Reading a designed binder for a lipocalin-like domain-containing protein from Flavobacteriaceae

The target is a lipocalin-like domain-containing protein from Flavobacteriaceae, with this sequence: MKKSRLFLGMVFAATLFVSCSDDDNDNDVEEPLDQSELILGEWNYISQTLNGEDIEFNDECQKENEYQIYTSDGVYNQTEFENITGNGCEQVASTVGTWSIEDSILNLNLGSDPEDHSALTILELSENTLKYQIKIDYDNDGVLDDYIGILSRRN
The binder is a 63-residue miniprotein, and its starting sequence, the first parent, is: QEKEEIKEELKKVYVKVRAFLKRNYFKAQRASKKNRAAARIIYILFKLFREIFRYMFELLEKQ

Structure prediction before any mutation:
Amino acid sequence: MKKSRLFLGMVFAATLFVSCSDDDNDNDVEEPLDQSELILGEWNYISQTLNGEDIEFNDECQKENEYQIYTSDGVYNQTEFENITGNGCEQVASTVGTWSIEDSILNLNLGSDPEDHSALTILELSENTLKYQIKIDYDNDGVLDDYIGILSRRN
Amino acid sequence: QEKEEIKEELKKVYVKVRAFLKRNYFKAQRASKKNRAAARIIYILFKLFREIFRYMFELLEKQ
Repeated sequence: MKKSRLFLGMVFAATLFVSCSDDDNDNDVEEPLDQSELILGEWNYISQTLNGEDIEFNDECQKENEYQIYTSDGVYNQTEFENITGNGCEQVASTVGTWSIEDSILNLNLGSDPEDHSALTILELSENTLKYQIKIDYDNDGVLDDYIGILSRRN
Repeated sequence: QEKEEIKEELKKVYVKVRAFLKRNYFKAQRASKKNRAAARIIYILFKLFREIFRYMFELLEKQ
């Protein structure tokens, strides 16, 4: 059952809370390895697991081309690809939202609905690796599953 | 030429219907934890739609 991964890879709901911090002593509020700086740029998927087991991408088109972009002005984009015809790899979606990081929680807001947010736990974030976790009912059985996505920086 | 234009329009339709189904899937999931039947139905419809659309596209290719 690979269709659930397509839905998971797309959208996690929205919230918008902006921390109001306006003092002059904010140059090191975040640690020197600031996750908000490390996450900037483009990321491709490497693998994904559900409850500790590898799950497949829909096809090689998705695996090789689907990407996420994080910009310094808080914009998030996920661009999805599918081989819908069997003869080529096509872009099939481009979802734009906002992102923020607080306490190793990556918050994504997709769309104008404040309930369209996702809170992903950052398990690893380095120059070339982004690994995060979210609890979601992936197979709609009423039990939360442990999804982990692993991405590498796009070069 | 005519065939390529039809293919392009079919791809545009696919993208629009895909976006509609995914948006409604997430709306159904948010509405209530108890109301997951609607989300499951939409998920099944999305899978069926994708397979049907790909089949129709393959028929067009085989002319």
Every structure and every binding result described here comes from computation, not from an experiment.

What happens if Lys11→Tyr/Arg54→Glu is made, one change on each of the binder's two helices? The variant scores level with the parent, so the parent stays. The first change trades a positive charge for an aromatic ring, and the second reverses a charge. Neither protein model gives a trustworthy placement against the target, so the contacts cannot explain the tie.

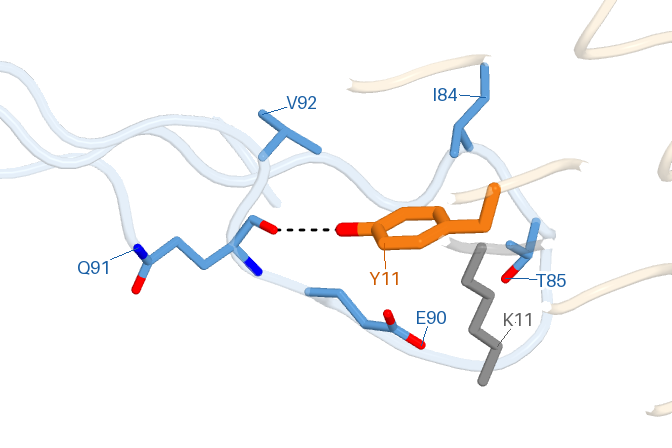
Close-up of Lys11→Tyr, with the old side chain gray, the new one orange and the target's Ile84, Thr85, Glu90, Gln91 and Val92 blue. Each close-up shows one of several predicted models, with close polar atoms joined by dashes; the text follows the consensus of the predictions, so the two can differ.

Now try Tyr14→Glu/Phe46→Ile, on helix 1 and helix 2. Does swapping two aromatic residues for an acid and a branched aliphatic help? This variant scores below the parent and is set aside. Again there is no dependable pose before or after, so the loss cannot be assigned to either change.

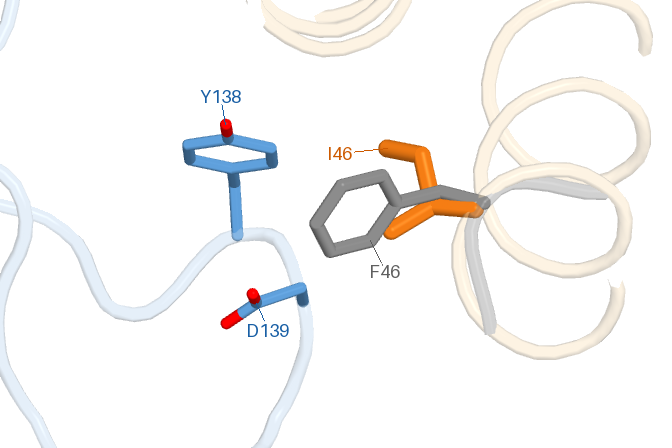
Close-up of Phe46→Ile near the target's Tyr138 and Asp139, with the old binder laid onto the new pose.

What about Phe46→Met alone, which replaces a rigid ring with a flexible, still nonpolar chain? It is predicted to boost binding by a large margin, and it becomes the new parent. Yet Met46 holds no lasting contact with the target, so its own contacts do not explain the gain.

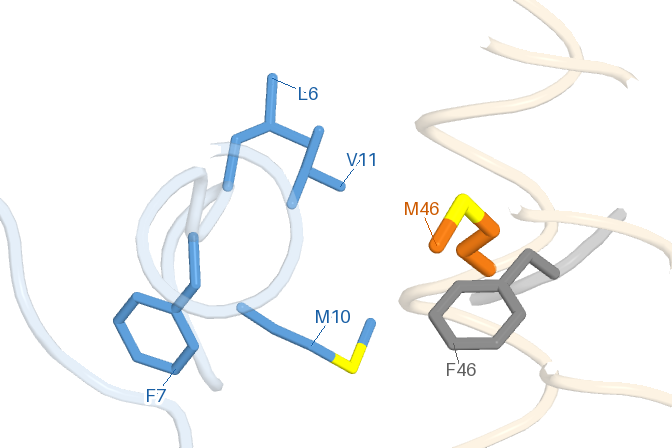
Close-up of Phe46→Met with the target's Leu6, Phe7, Met10 and Val11.

With Met46 in place, consider Tyr14→Phe/Phe57→Ser. One change removes only a hydroxyl; the other replaces a ring with a small polar group. Predicted affinity decreases sharply, and the parent is kept. In the parent, Tyr14 hydrogen-bonds to the target's Glu82 and packs against Glu82 and Ile84, while Phe57 packs against Ile84 and Thr85. The variant has no reliable pose. Phe14 cannot make the hydroxyl's hydrogen bond and Ser57 offers little nonpolar surface, so either change may contribute.

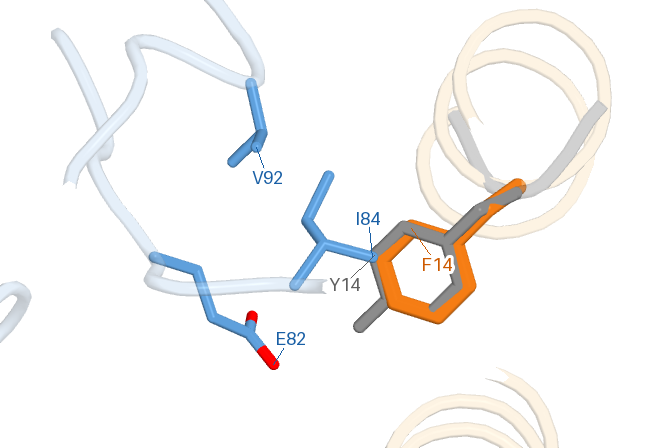
Close-up of Tyr14→Phe with the target's Glu82, Ile84 and Val92.

Could histidine serve in place of two aromatic residues on helix 1, as in Tyr14→His/Phe26→His? The model makes this variant less likely to bind, and it is not carried forward. His14 keeps the hydrogen bond to the target's Glu82 and the packing on Ile84, but loses its packing on Glu82. Residue 26 has no lasting target contact either way. The pose also shifts: the binder's Arg54 gives up Ile84 for Gly86 and a hydrogen bond to the backbone of Asn83, and Arg50 gains packing on Glu82. A smaller ring at 14 may fill the site less well, but the two changes are not separated.

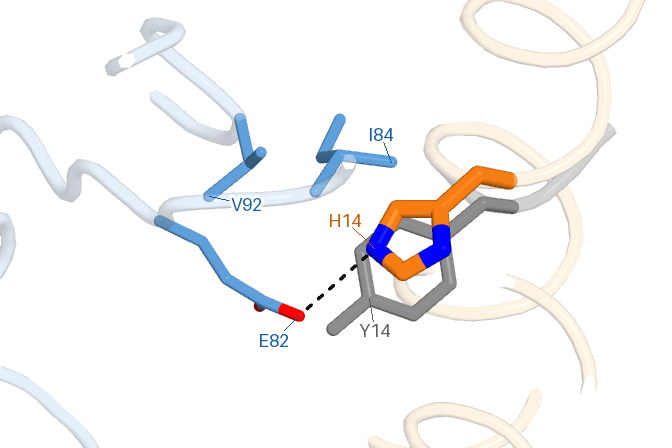
Close-up of Tyr14→His with the target's Glu82, Ile84 and Val92.

Take position 26 by itself: what does Phe26→Gln do, exchanging a ring for a polar amide? It is predicted to impair binding, so Phe26 remains. Neither side chain keeps a steady contact with the target, and the binder's Arg30 even gains a hydrogen bond to the backbone of the target's Glu115. The contacts leave this loss unexplained.

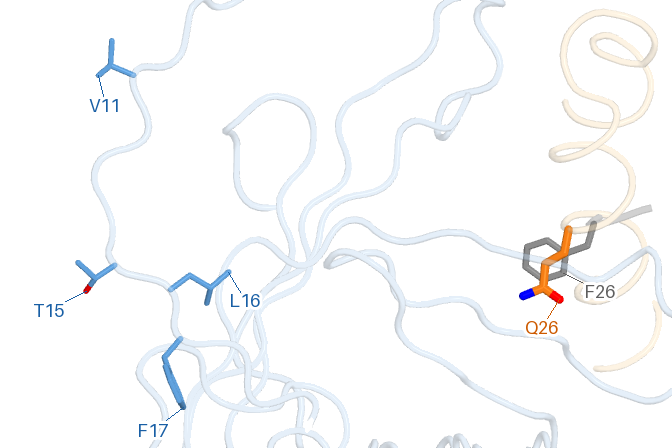
Close-up of Phe26→Gln with the target's Val11, Thr15, Leu16 and Phe17.

On helix 2, does it matter if an acid becomes a base, Glu51→Lys? The predicted result is essentially unchanged, and the parent stands. Residue 51 has no steady target contact before or after. The pose shifts and the binder's Arg36 loses a salt bridge with the target's Asp137, with no clear cost.

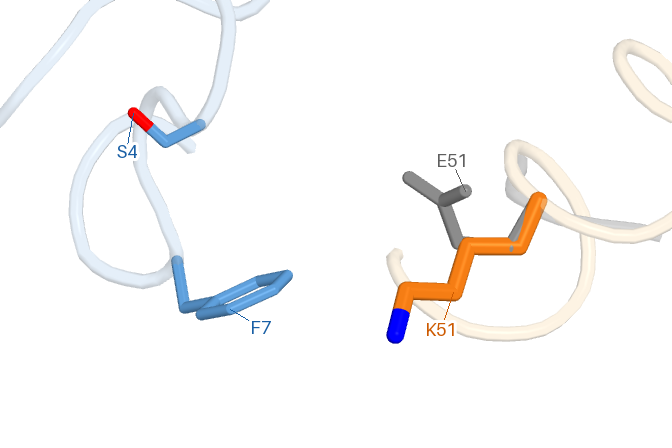
Close-up of Glu51→Lys with the target's Ser4 and Phe7.

And if the same acid becomes an aromatic, mostly neutral residue, Glu51→His? The model again sees no real difference, and the parent stays. His51 makes no steady contact with the target. Elsewhere, the binder's Arg30 gains a hydrogen bond to the backbone of Glu115 and Arg50 packs on Glu82. Position 51 probably tolerates varied chemistry because it lies outside the working contacts.

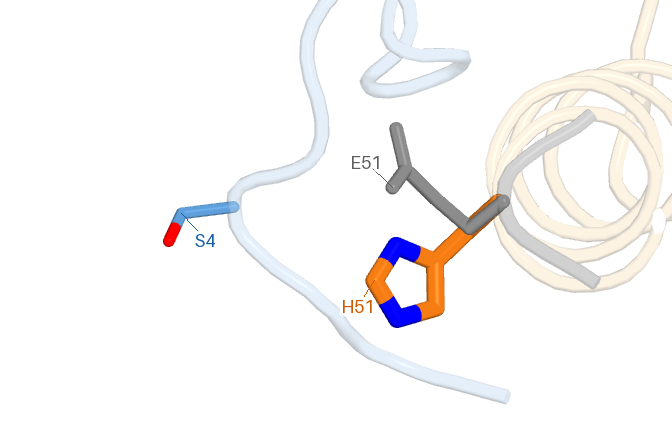
Close-up of Glu51→His with the target's Ser4.

Next come two helix 2 changes, Tyr43→Gln/Arg54→Trp: one ring is lost and another is gained at the expense of a charge. How do they fare? The variant scores far below the parent and is dropped. In the parent, Tyr43 only grazes the target's Tyr138, whereas Arg54 hydrogen-bonds to the backbone of Ile84 and packs on that residue. No dependable pose survives. Tryptophan lacks arginine's charge and much of its hydrogen-bonding capacity, which may matter, though Tyr43→Gln could also contribute.

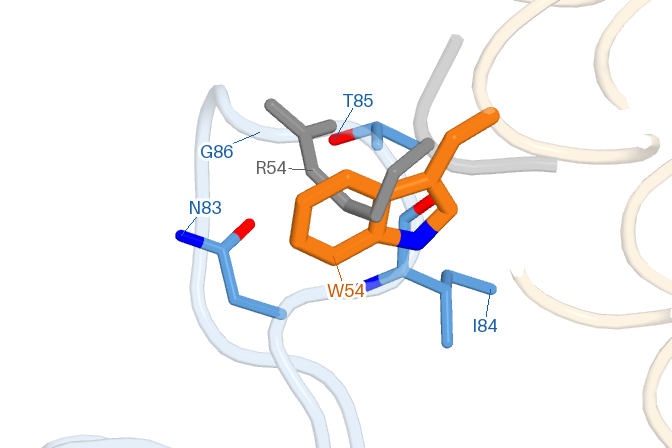
Close-up of Arg54→Trp with the target's Asn83, Ile84, Thr85 and Gly86.

What if two basic residues on helix 1 give way to a nonpolar ring and a small amide, Lys11→Phe/Arg30→Asn? Predicted affinity increases, and both changes join the parent. Lys11 had a salt bridge with the target's Glu90 and packed on Thr85 and Glu90; Phe11 packs on Ile84, Glu90 and Val92. Arg30 had paired with Asp116; Asn30 hydrogen-bonds to Ser118 and to the backbone of Glu115 and His117. The pose shifts, and the binder's Arg23 now forms a salt bridge with Asp116. Phe11 plausibly suits the nonpolar Ile84 and Val92, but the two changes share the credit.

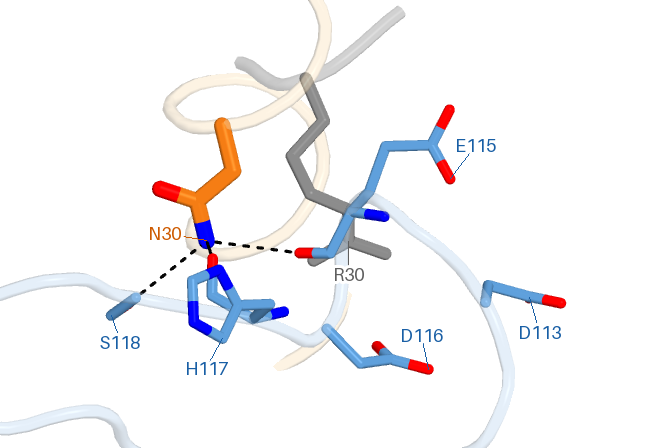
Close-up of Arg30→Asn with the target's Asp113, Glu115, Asp116, His117 and Ser118.

Beside Asn30, would a nonpolar side chain do better or worse than an amide: Gln29→Ile? It is predicted to improve binding, and Ile29 is carried forward. Both side chains make only slight contact with the target's Ile136. A nonpolar partner may suit that isoleucine, but so small a contact does not account for the gain by itself.

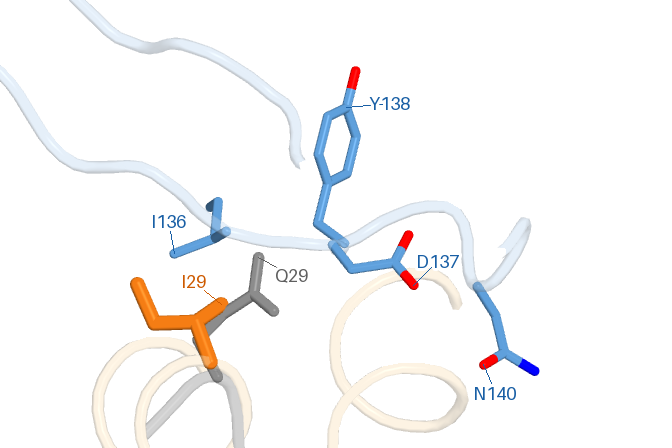
Close-up of Gln29→Ile with the target's Ile136, Asp137, Tyr138 and Asn140.

Return to position 26 in this new setting, with a mild helix 2 change alongside: Phe26→Gln/Arg40→Lys. What now? The variant scores above the parent, and both changes are kept. Phe26 had packed on the target's Leu110, Asp116 and Ser118; Gln26 only brushes Leu110, Glu115 and Ser118. Residue 40 has no steady target contact, but Ile29 now packs on Ile136. Since Phe26→Gln alone was unfavorable in an earlier parent, its value seems to depend on context or on its companion, and the contacts do not settle which.

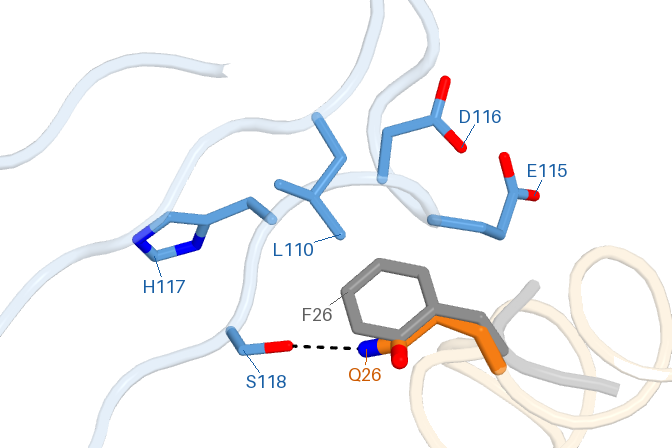
Close-up of Phe26→Gln with the target's Leu110, Glu115, Asp116, His117 and Ser118.

Can a positive charge be given up for a nonpolar chain in Lys27→Leu/Ala38→Ser? The prediction barely moves, and the parent is retained. Lys27 forms a salt bridge with the target's Asp113 and packs on Glu115; Leu27 keeps no steady contact. Ser38, on helix 2, gains packing on Asp139 and Asn140. Asn30 loses its contacts with Glu115 and the backbone of His117 but gains a hydrogen bond to Asp116. These gains may offset the losses.

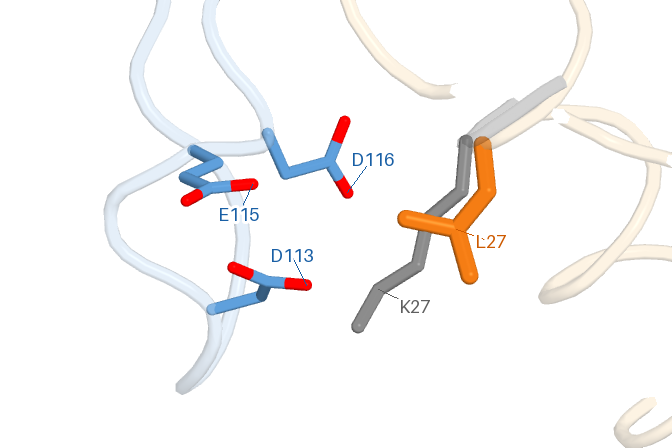
Close-up of Lys27→Leu with the target's Asp113, Glu115 and Asp116.

If Phe11 works as a nonpolar residue, is a smaller one enough? Consider Phe11→Val/Ser32→Asn, the second in the loop between the helices. This variant is predicted to diminish binding, and the parent stays. Phe11's packing on the target's Ile84, Glu90 and Val92 shrinks to faint touches on Thr85 and Glu90. Residue 32 has no steady target contact, though Ile29 and the binder's Lys34 lose packing on Ile136 and Tyr138, respectively. Valine is probably too small to replace the ring, but the second change clouds that reading.

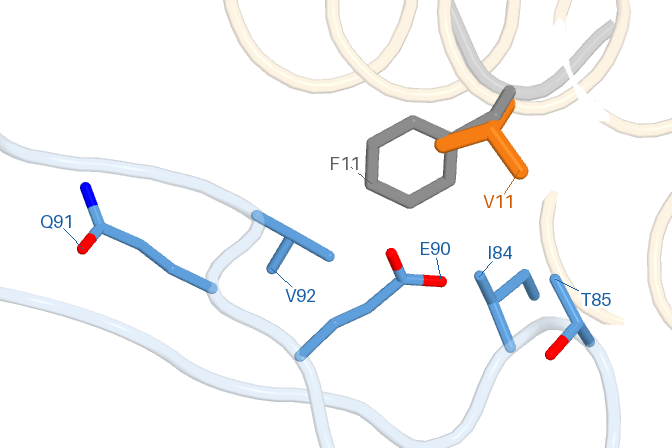
Close-up of Phe11→Val with the target's Ile84, Thr85, Glu90, Gln91 and Val92.

What if more bulk is added at two sites, Asn30→Tyr/Ala39→Arg? The model rates the variant less likely to bind, so neither change is adopted. Asn30's hydrogen bonds to Ser118 and to the backbone of Glu115 and His117 disappear; Tyr30 packs on Pro114 and Glu115 instead. Arg39 barely reaches Asp137 and Tyr138. The pose shifts, costing the binder's Lys22, Lys27 and Ile29 their contacts with Glu80, Asp113 and Ile136.

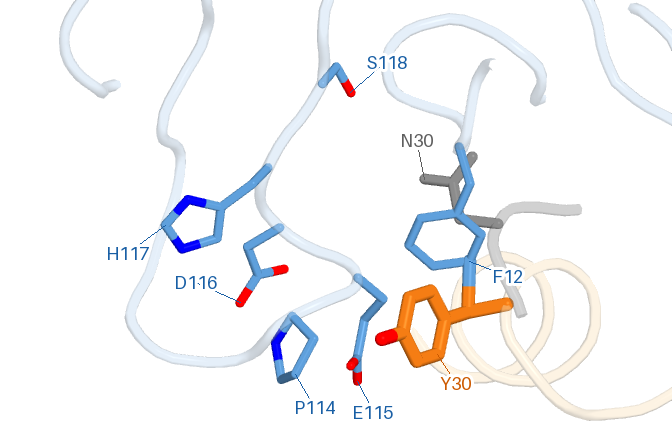
Close-up of Asn30→Tyr with the target's Phe12, Pro114, Glu115, Asp116, His117 and Ser118.

Does shortening an acid by one carbon matter near the end of helix 2, in Glu61→Asp? The predicted result is about even, and Glu61 stays. Glu61 lightly touches the target's Asn87, and Asp61 lightly touches Thr85. The charge is the same, and the contact is minor in both cases.

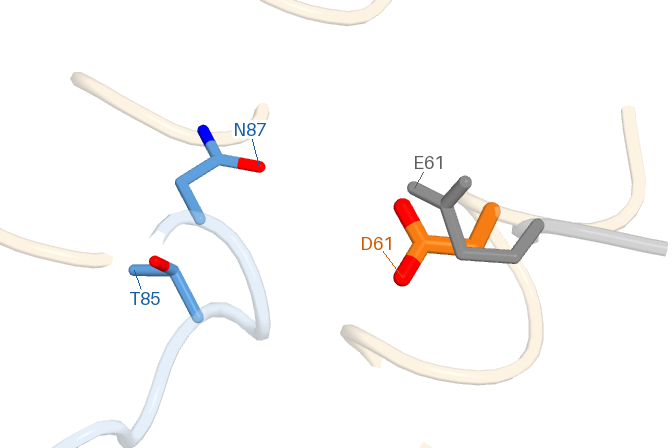
Close-up of Glu61→Asp with the target's Thr85 and Asn87.

Asn30→Tyr has been seen only with a partner; what does it do alone? It scores below the parent and is not kept. Tyr30 packs on the target's Glu115 but loses all of Asn30's hydrogen bonds, and the same contacts of Lys22, Lys27 and Ile29 vanish. This isolates an unfavorable effect of tyrosine here, probably because it is bulkier and does not replace the amide's polar contacts.

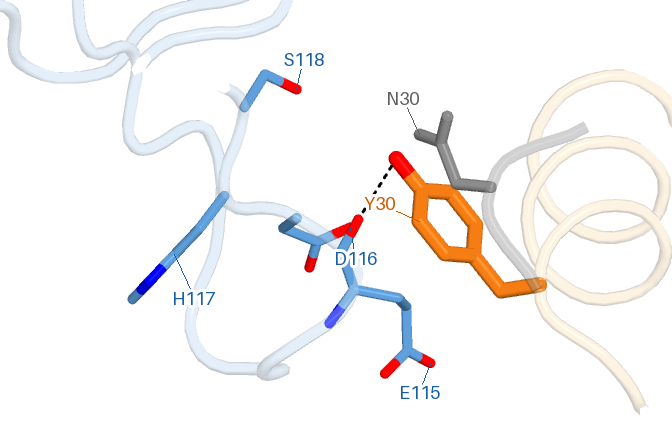
Close-up of Asn30→Tyr with the target's Glu115, Asp116, His117 and Ser118.

Lastly for position 14, might a positive charge suit an acidic neighbor: Tyr14→Lys? Predicted affinity falls sharply, and Tyr14 remains. The tyrosine's hydrogen bond to the target's Glu82 and its packing on Glu82 and Ile84 give way to no reliable pose at all. Lysine could attract Glu82, but it has no aromatic ring, so charge alone seems insufficient.

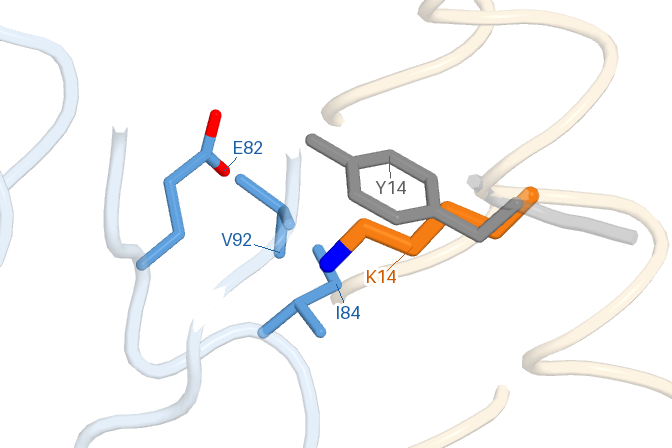
Close-up of Tyr14→Lys with the target's Glu82, Ile84 and Val92, the variant laid onto the earlier design's pose.

The best design overall is therefore the parent carrying Lys11→Phe, Phe26→Gln, Gln29→Ile, Arg30→Asn, Arg40→Lys and Phe46→Met, and it is predicted to bind far better than the start: QEKEEIKEELFKVYVKVRAFLKRNYQKAINASKKNRAAAKIIYILMKLFREIFRYMFELLEKQ

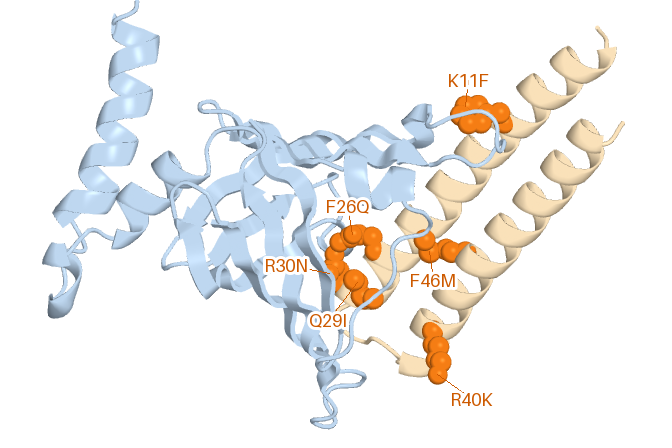
The whole final complex, with the target pale blue, the binder pale orange and the side chains that differ from the start shown as orange spheres.

What does this target want from a binder? The predictions favor a nonpolar strip bordered by positive charge. Tyr14 is the clearest requirement: it combines a ring against Ile84 with a hydrogen bond to Glu82, and every replacement tried scores lower, though only lysine was tested alone. Phe11 suits Ile84 and Val92, while Phe53 and Phe57 also pack on Ile84. Arg54 reaches the backbone of Ile84. Around them, the binder's Arg18, Lys22, Arg23, Arg36 and Arg50 pair with target acids, including Glu80, Glu82, Asp116, Asp145 and Asp59. At position 30, a compact amide is favored over tyrosine. Position 29 favors a nonpolar side chain near Ile136, and position 46 favors methionine, for reasons the contacts do not show. Positions 51 and 61 look tolerant, and position 26 depends on its setting. The predictions advise against losing the tyrosine at 14 or putting bulk at 30, and, less certainly, against shrinking Phe11 or replacing Arg54 or Phe57.